Mutating an antibody Fv against an anti-sigma factor antagonist

The starting design is an antibody Fv modelled against an anti-sigma factor antagonist from Actinomycetes. All structures and outcomes here are predictions, with no affinity measurements behind them.

Target: MSPLPIGSGTLREVDVPHDADPGDSAGPAAVPHCAVAESQLGDVRVLTVAGTVDVLTAPQLKAAIAAAAGSSPTAIVVDLTAVEFLASTGMGVLVEAHGQLAPAVRLVVVADGPATSRPLKLVGIANIIDLFSTLDEAVADITG

Starting design: VH: QVQLQQSGAELVRPGTSVKISCKASGYTNTNSLIGWVKQRPGHGLEWIGDIDLGDGDTNYNEKFKGKATLTADTSSSTAYMQLSSLTSEDSAVYFCATPYGGEEYWGQGTTLTVSS VL: DIQMTQSSSSFSVSLGDRTTITCKASEDIGTYYAWFQQKPGNAPRLLISGLFPSQTGVPSRFSGSGSGKDYTLSITSLQTEDVATYYCQQSSKTTWTFGGGTKLEIK

Predicted starting complex, target first:
């Protein structure tokens, strides 16, 4: 009947969720996740990044850029529109990749939000790596 | 070469407003922020806020909301800072600065003296 | 806001000696740090950036390091033109915050 061993008084809420515990404690962990998907638009490679880019996940972004660069594209677009957090390690990956790829492969970034475009502008990266508000703008500039 | 040129020194009375300009030259794109920094004698550097020259987006230090208003004229690459309801605590040198390409460029400073 | 603390307000150092200036951040700022030099009557000048370690026109005797909350500026072989006030800065978390400054003087 009542799963909660709580007294009467005010235990209204419910008592108790405490009943479901043990084997079910394996629910999703709050671990930072970064997903990078590559797509292609002609000679342009687009990396769609989602989630968190920090010290633990920045290597995934670095690897994705290196893989995209392996086909010698005209440009790589790093689309950060779905990124929720961009740490300095992720910015370091972008700066390093730009320095290794330019001028043979153009690296540009798509970002429009306080988690991404503001930090990039505040540290001055947006002046050396072209920053666009939308993917369409970036592609238009590259192919234009 | 990026350069920032600020308007000249100002001597004003308490309770008035003043507008300081910062003209940028040598820019090759519109994704640059112009930051504003206050320095009083005997005090360090305080960030007031910044404005994006391209889209006019602003960010303020909470301490300066209501005191400072940042605007920009994209066509002339000029940022402006208006300081309102001036008091003697506003007497300072004000710098504009821009992070650009891994470097930072600073204006020469504008001295503001608020004197009764 | 992230606070940047420079505990020493001044140092006296002999020409040719090495000195370090320290700065403590109230939280981990990673590579989002910088060091500025300011001489009287001039604007601050960027010397060291954690994110952009190569800075044009900065003598190699200046170097910066740090991790977590503790950051240092090192000056080897001090020269007379190095007499100035030095500020640390953070640019993490969408704001700029400066330390209180450390004035470097010659003995």
């Amino acid at each position: 009947m009542s799963p909660l061993p709580i007294g009467s008084g005010t235990l209204r809420e419910v008592d108790v969720p405490h009943d479901a515990d043990p084997g079910d404690s394996a629910g999703p962990a709050a671990v930072p996740h970064c997903a990078v998907a590559e797509s292609q638009l002609g000679d342009v490679r687009v990396l769609t990044v989602a989630g968190t880019v920090d010290v633990l996940t920045a290597p995934q972004l670095k690897a994705a850029i290196a893989a995209a660069a392996g086909s010698s594209p005209t440009a790589i677009v790093v689309d950060l529109t779905a990124v929720e957090f961009l740490a300095s390690t992720g910015m370091g990956v972008l700066v390093e990749a730009h320095g290794q790829l330019a001028p043979a492969v153009r690296l540009v970034v798509v970002a429009d939000g306080p988690a991404t475009s503001r930090p990039l502008k505040l540290v001055g990266i947006a002046n050396i790596i072209d920053l666009f508000s939308t993917l369409d703008e970036a592609v238009a500039d590259i192919t234009g | 070469q990026v350069q920032l040129q600020q308007s000249g020194a100002e001597l004003v009375r308490p309770g008035t407003s003043v507008k300081i300009s910062c003209k940028a030259s040598g820019y090759t794109n519109t994704n640059s922020l112009i930051g504003w920094v206050k320095q009083r004698p005997g005090h360090g550097l305080e960030w007031i806020g910044d404005i994006d020259l391209g889209d006019g987006d602003t960010n303020y230090n909470e301490k300066f909301k209501g005191k400072a208003t940042l605007t920009a004229d994209t066509s002339s690459s000029t940022a402006y800072m208006q300081l309102s309801s001036l008091t003697s605590e506003d007497s300072a040198v004000y710098f504009c600065a821009t992070p650009y390409g891994g470097e930072e460029y600073w204006g020469q400073g504008t001295t503001l003296t608020v004197s009764s | 806001d992230i606070q940047m603390t420079q505990s020493s307000s001044s140092f006296s150092v002999s020409l040719g000696d090495r000195t370090t200036i320290t700065c403590k951040a109230s939280e981990d700022i990673g590579t989002y740090y910088a060091w500025f030099q300011q001489k009287p009557g001039n604007a601050p000048r960027l010397l060291i950036s954690g994110l952009f370690p190569s800075q044009t026109g900065v003598p190699s005797r200046f170097s910066g390091s740090g991790s977590g909350k503790d950051y240092t500026l090192s000056i080897t072989s001090l020269q007379t033109e190095d007499v100035a006030t030095y500020y640390c800065q953070q640019s993490s978390k969408t704001t700029w915050t400066f330390g209180g400054g450390t004035k470097l003087e010659i003995k």

Binder residues are marked HC (heavy chain) or LC (light chain), and unmarked residues are the target's. Numbering is sequential along each chain.

The Fv sits on a largely helical surface. HC D50 forms a salt bridge with R118, while HC D52 and HC D55 pair with K121. HC L33 and LC W96 cover L122, and LC Y32, LC L51 and LC F52 lie over the hydrophobic M91, V95, V123 and I128. This design is the first running best.

1. Q: If the mutant with LC F52N, LC T94R and LC T95A were built, would it beat the running best? A: Probably not; it is predicted to fall short. No reliable pose emerges, so explanations are tentative. Asparagine in CDR-L2 may cover V95 and I128 poorly, and arginine in CDR-L3 may repel R118.

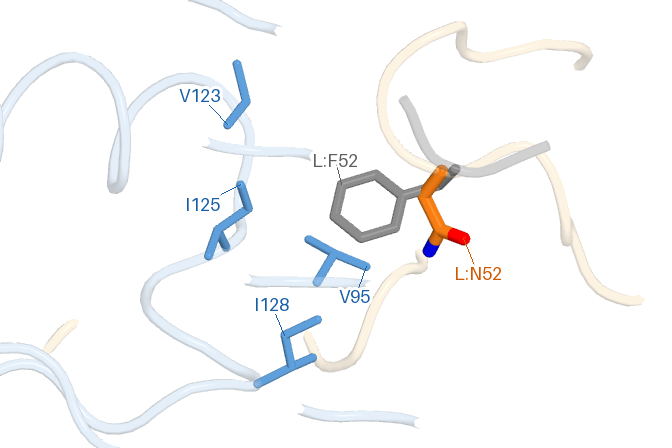
LC F52N laid onto the earlier pose near V95, V123, I125 and I128, with the old side chain gray, the new one orange and target residues blue. Here and below, any dashes link polar atoms that lie close in one sampled model; only those that persist from model to model count as bonds in the text.

2. Q: Might the mutant with HC T30K and LC K93R bind more poorly? A: No; it is predicted to bind far better and becomes the running best. Neither old residue holds a lasting contact. Now HC K30 grazes N127, L131 and F132, and LC R93 grazes F85, P119 and L122, while HC P99 leaves G124. Such light contacts hardly explain so large a gain.

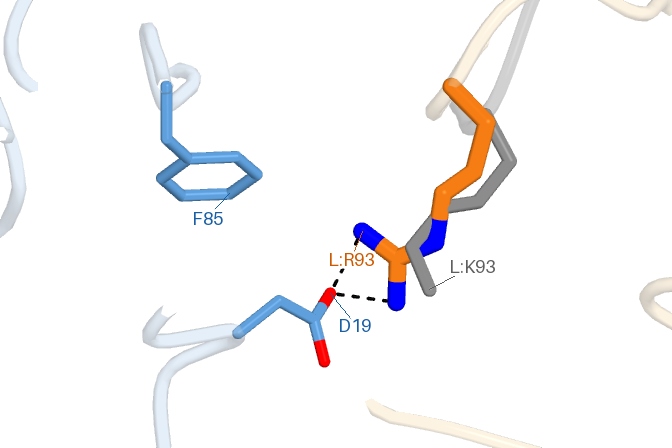
LC K93R with target D19 and F85.

3. Q: Do HC P99L and HC G101L leave binding better or worse? A: Far worse, by prediction. In CDR-H3, HC L99 trades proline's contact with L122 for V123 and a backbone hydrogen bond to N127. HC L101 rests against I128, but HC S32 loses its bond to N127. Replacing proline and glycine may disturb the loop's shape.

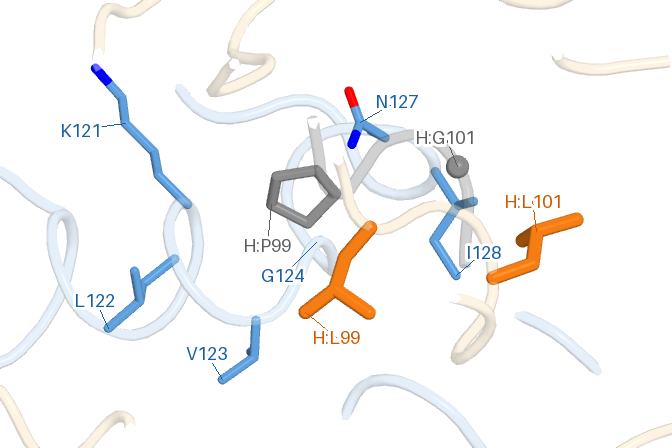
HC P99L and HC G101L with L122, V123, N127 and I128.

4. Q: What is the verdict on HC L33N with HC P99A: tighter, looser or the same? A: Predicted to be far looser. Both original residues press against L122, and HC L33 also meets K121. The mutant has no dependable pose, but losing nonpolar cover around L122 is a plausible cause.

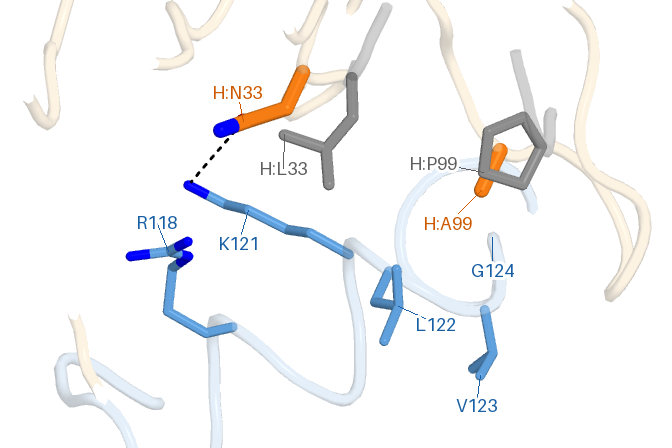
HC P99A and HC L33N with R118, K121 and L122.

5. Q: Briefly, what effect should HC Y100F and HC G102S have? A: They are expected to diminish binding. HC Y100 lies against N127, whereas phenylalanine only skims V123 and G124. HC S102 keeps glycine's faint contact with I128 but not G124. HC S32 loses its hydrogen bond, while HC P99 and LC W96 gain bonds, so the contacts give no clear cause.

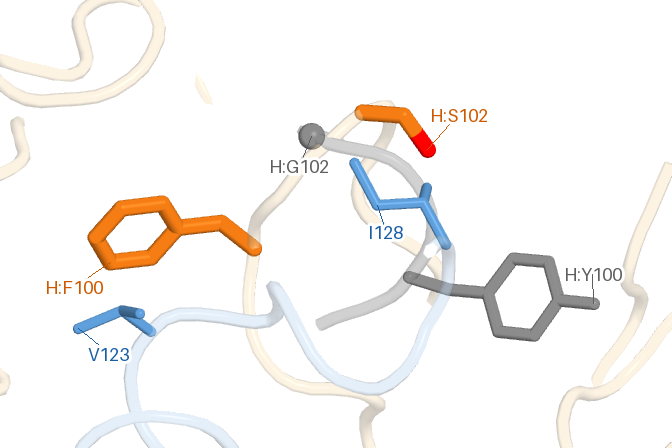
HC Y100F and HC G102S near V123 and I128, with the old binder laid onto the new pose.

6. Q: Would a mutant with HC G102P, LC F52Y and LC T95F beat the running best? A: Probably not; weaker binding is predicted. HC P102 settles against I128, and LC F95 meets L122 as faintly as threonine does. LC Y52 hydrogen-bonds to the V123 backbone but gives up phenylalanine's contacts with V95, I125 and I128, possibly a poor trade on this greasy patch.

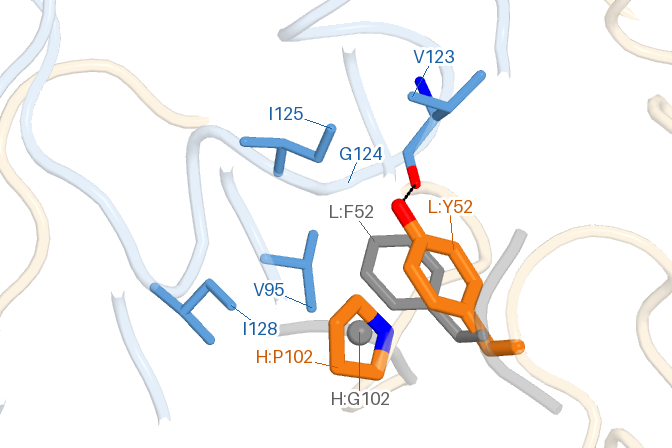
LC F52Y and HC G102P with V95, V123, I125 and I128.

7. Q: Might HC N31H, LC T31L and LC T94N together weaken binding? A: No; this mutant is predicted to bind better and becomes the running best. HC H31 keeps K121 and L131 as neighbours but hydrogen-bonds to N127 instead of L131. LC L31 replaces one bond to S88 with packing. LC N94 bonds to the P114 backbone and lies against R118 and P119. HC S32 loses its bond, while HC D57 gains a salt bridge to R118, which may help. No single mutation can be credited.

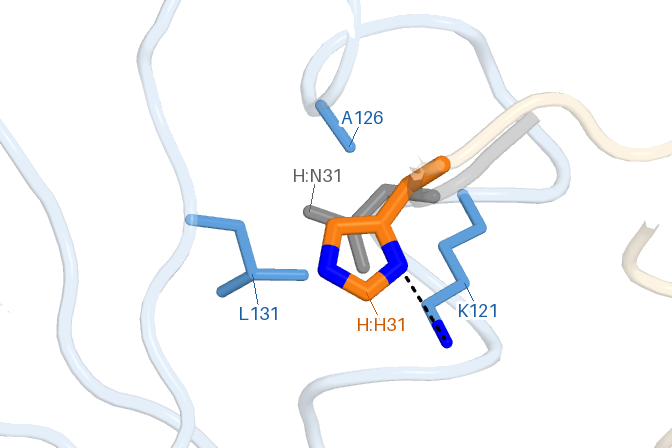
HC N31H with K121, A126 and L131.

8. Q: Is binding better or worse with HC T58Q, LC L51Q and LC N94G? A: Worse, in the prediction. Polar LC Q51 loses leucine's snug fit against M91 and V123. LC G94 keeps only a backbone bond to R118, HC Q58 loses a faint contact with that arginine, and the HC D57 salt bridge disappears. Any of these losses could matter.

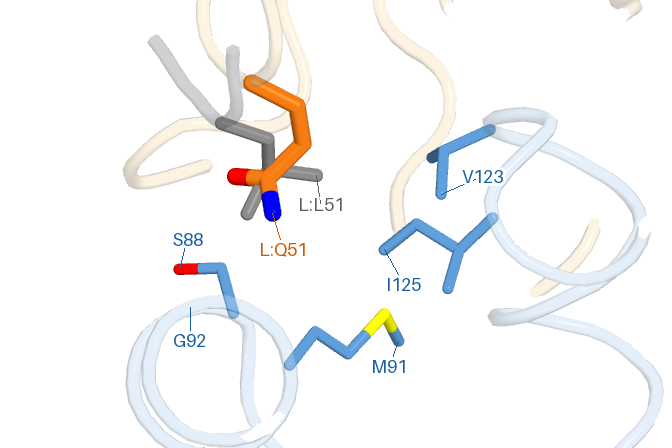
LC L51Q with S88, M91, G92 and V123.

9. Q: Tighter, looser or the same with HC N59L? A: Predicted to be about the same, so it is not kept. In CDR-H2, leucine leans on R118 where asparagine only brushes it. Extra nonpolar contact there apparently adds little.

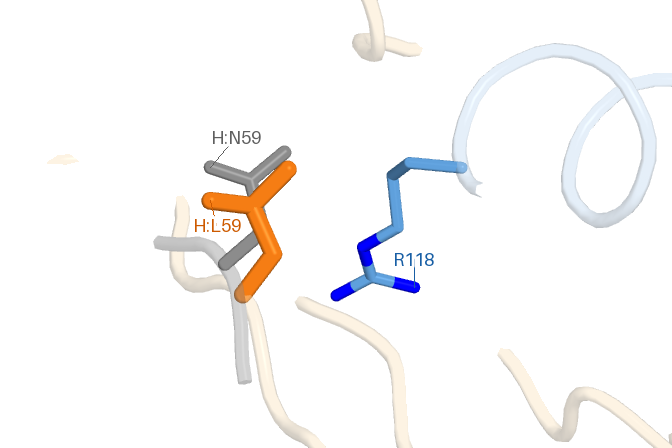
HC N59L with R118.

10. Q: In short, what should HC N29D and HC G101I do? A: They are expected to reduce binding. HC N29 hydrogen-bonds to D130 and the A126 backbone, but aspartate loses both bonds, perhaps repelled by D130. HC I101 loses glycine's backbone bond with G124. The pose shifts, and HC D55 parts from K121.

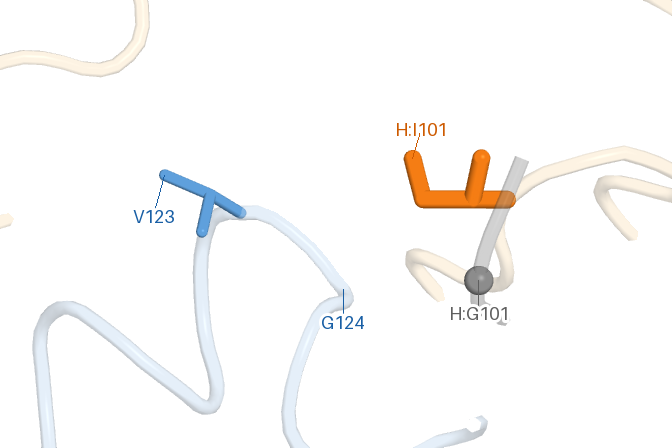
HC G101I near V123 and G124, with the old binder laid onto the new pose.

11. Q: If built, would LC G30V outdo the running best? A: Probably not; it is predicted to bind less well. Glycine grazes S88, and valine adds only a faint touch on T89. The contacts do not explain the loss, though CDR-L1 may need glycine's backbone freedom.

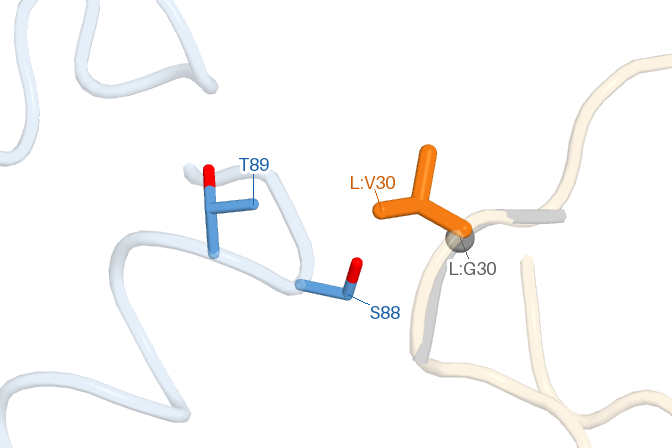
LC G30V with S88 and T89.

12. Q: Might the mutant with LC L31S, LC Y32T and LC N94V bind more poorly? A: No; predicted binding is similar, and the running best stays. LC S31 keeps the backbone bond to S88, LC T32 loses tyrosine's reach to M91 and V123, and LC V94 stays on R118 but leaves P114 and P119. The HC D57 salt bridge goes too. New contacts from LC S91 and LC W96 to L122 may compensate.

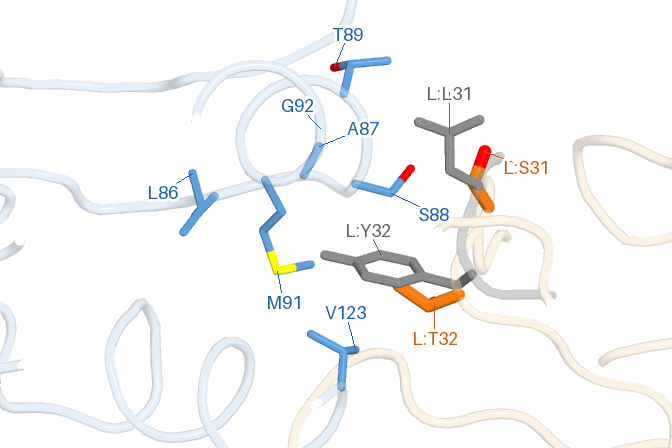
LC Y32T and LC L31S with A87, S88, M91 and V123.

13. Q: Does HC Y100F alone leave binding better or worse? A: Better, by prediction, and it becomes the running best. Without the hydroxyl, the ring eases off N127 and skims V123 and G124. HC H31 moves from K121 and L131 onto N127, HC G101 bonds to N127, and HC P99 meets K121, so the benefit may be indirect. Mutant 5's loss may therefore reflect HC G102S or the earlier background.

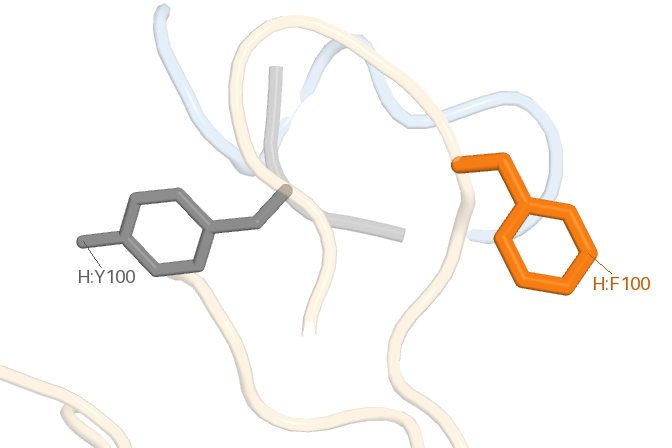
HC Y100F, with the old binder laid onto the new pose and no target residue close enough to draw.

14. Q: What is the verdict on HC E103N with LC Y32L? A: About the same predicted binding, so neither is kept. HC N103 loses a backbone bond to N127. LC L32 loses tyrosine's bond to S88 but still covers S88, M91 and V123, while LC L51 gains V95 and I125. Nonpolar contact may offset the lost bonds.

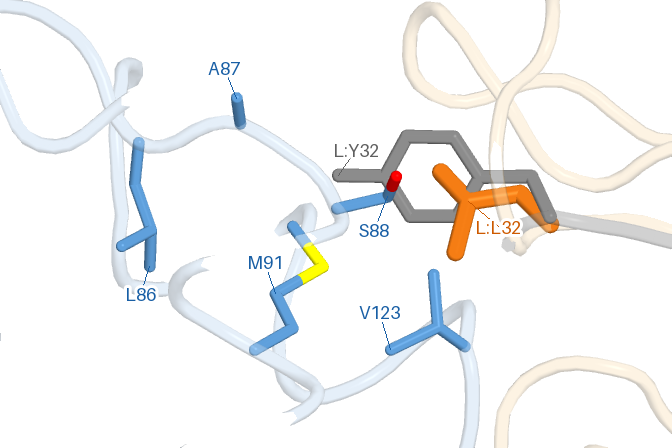
LC Y32L with S88, M91 and V123.

15. Q: For a short report, what is the effect of HC F100M? A: It is expected to diminish binding, and the running best stays. Methionine skims the same V123, G124 and N127, but HC G101 and HC E103 lose their backbone bonds to N127. The rigid ring may support CDR-H3 better than a flexible chain does.

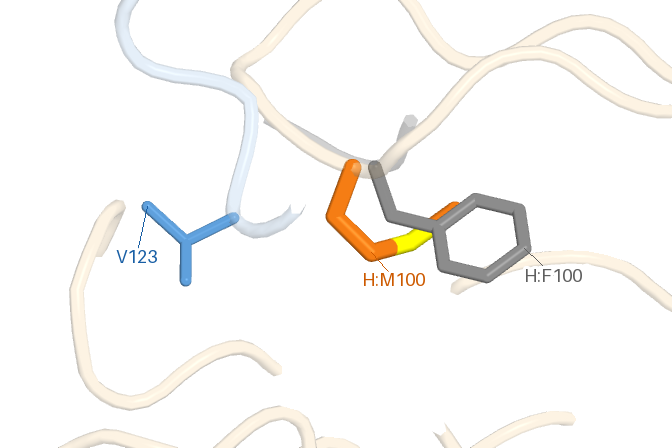
HC F100M with V123.

The overall best is mutant 13, carrying HC T30K, HC N31H, HC Y100F, LC T31L, LC K93R and LC T94N. It has a confidently modelled interface and is predicted to bind far better than the start.

Final design: VH: QVQLQQSGAELVRPGTSVKISCKASGYTNKHSLIGWVKQRPGHGLEWIGDIDLGDGDTNYNEKFKGKATLTADTSSSTAYMQLSSLTSEDSAVYFCATPFGGEEYWGQGTTLTVSS VL: DIQMTQSSSSFSVSLGDRTTITCKASEDIGLYYAWFQQKPGNAPRLLISGLFPSQTGVPSRFSGSGSGKDYTLSITSLQTEDVATYYCQQSSRNTWTFGGGTKLEIK

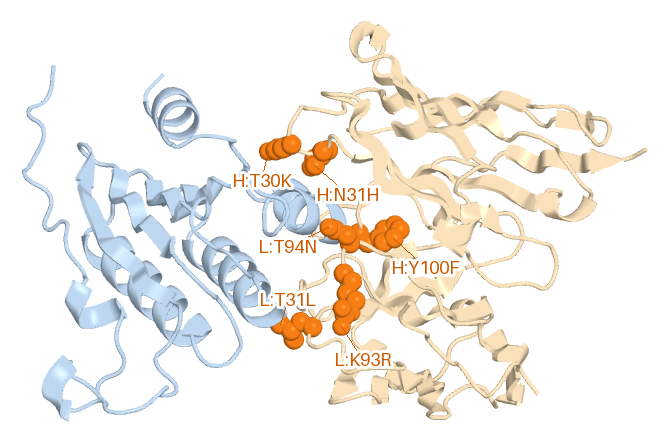
The final complex, with the target pale blue, the binder pale orange and side chains that differ from the start as orange spheres.

The predictions favor a binder with matched charges and good hydrophobic cover. Acidic HC D50, HC D52 and HC D57 meet R118 and K121, and basic HC K30 pairs with D130. HC L33, HC P99 and LC W96 surround L122, while nonpolar LC L51 and LC F52 cover M91, V95, V123, I125 and I128. N127 takes hydrogen bonds from HC H31 and the CDR-H3 backbone, with phenylalanine preferred at HC 100 over tyrosine or methionine. HC 59 tolerates leucine, and LC 32 appears to accept smaller side chains.

The predictions disfavor valine at LC 30. Less certainly, since these mutations come in combinations, they argue against polar replacements at HC 33, LC 51 and LC 52, like charges facing R118 or D130, and replacing HC P99, HC G101 or HC G102.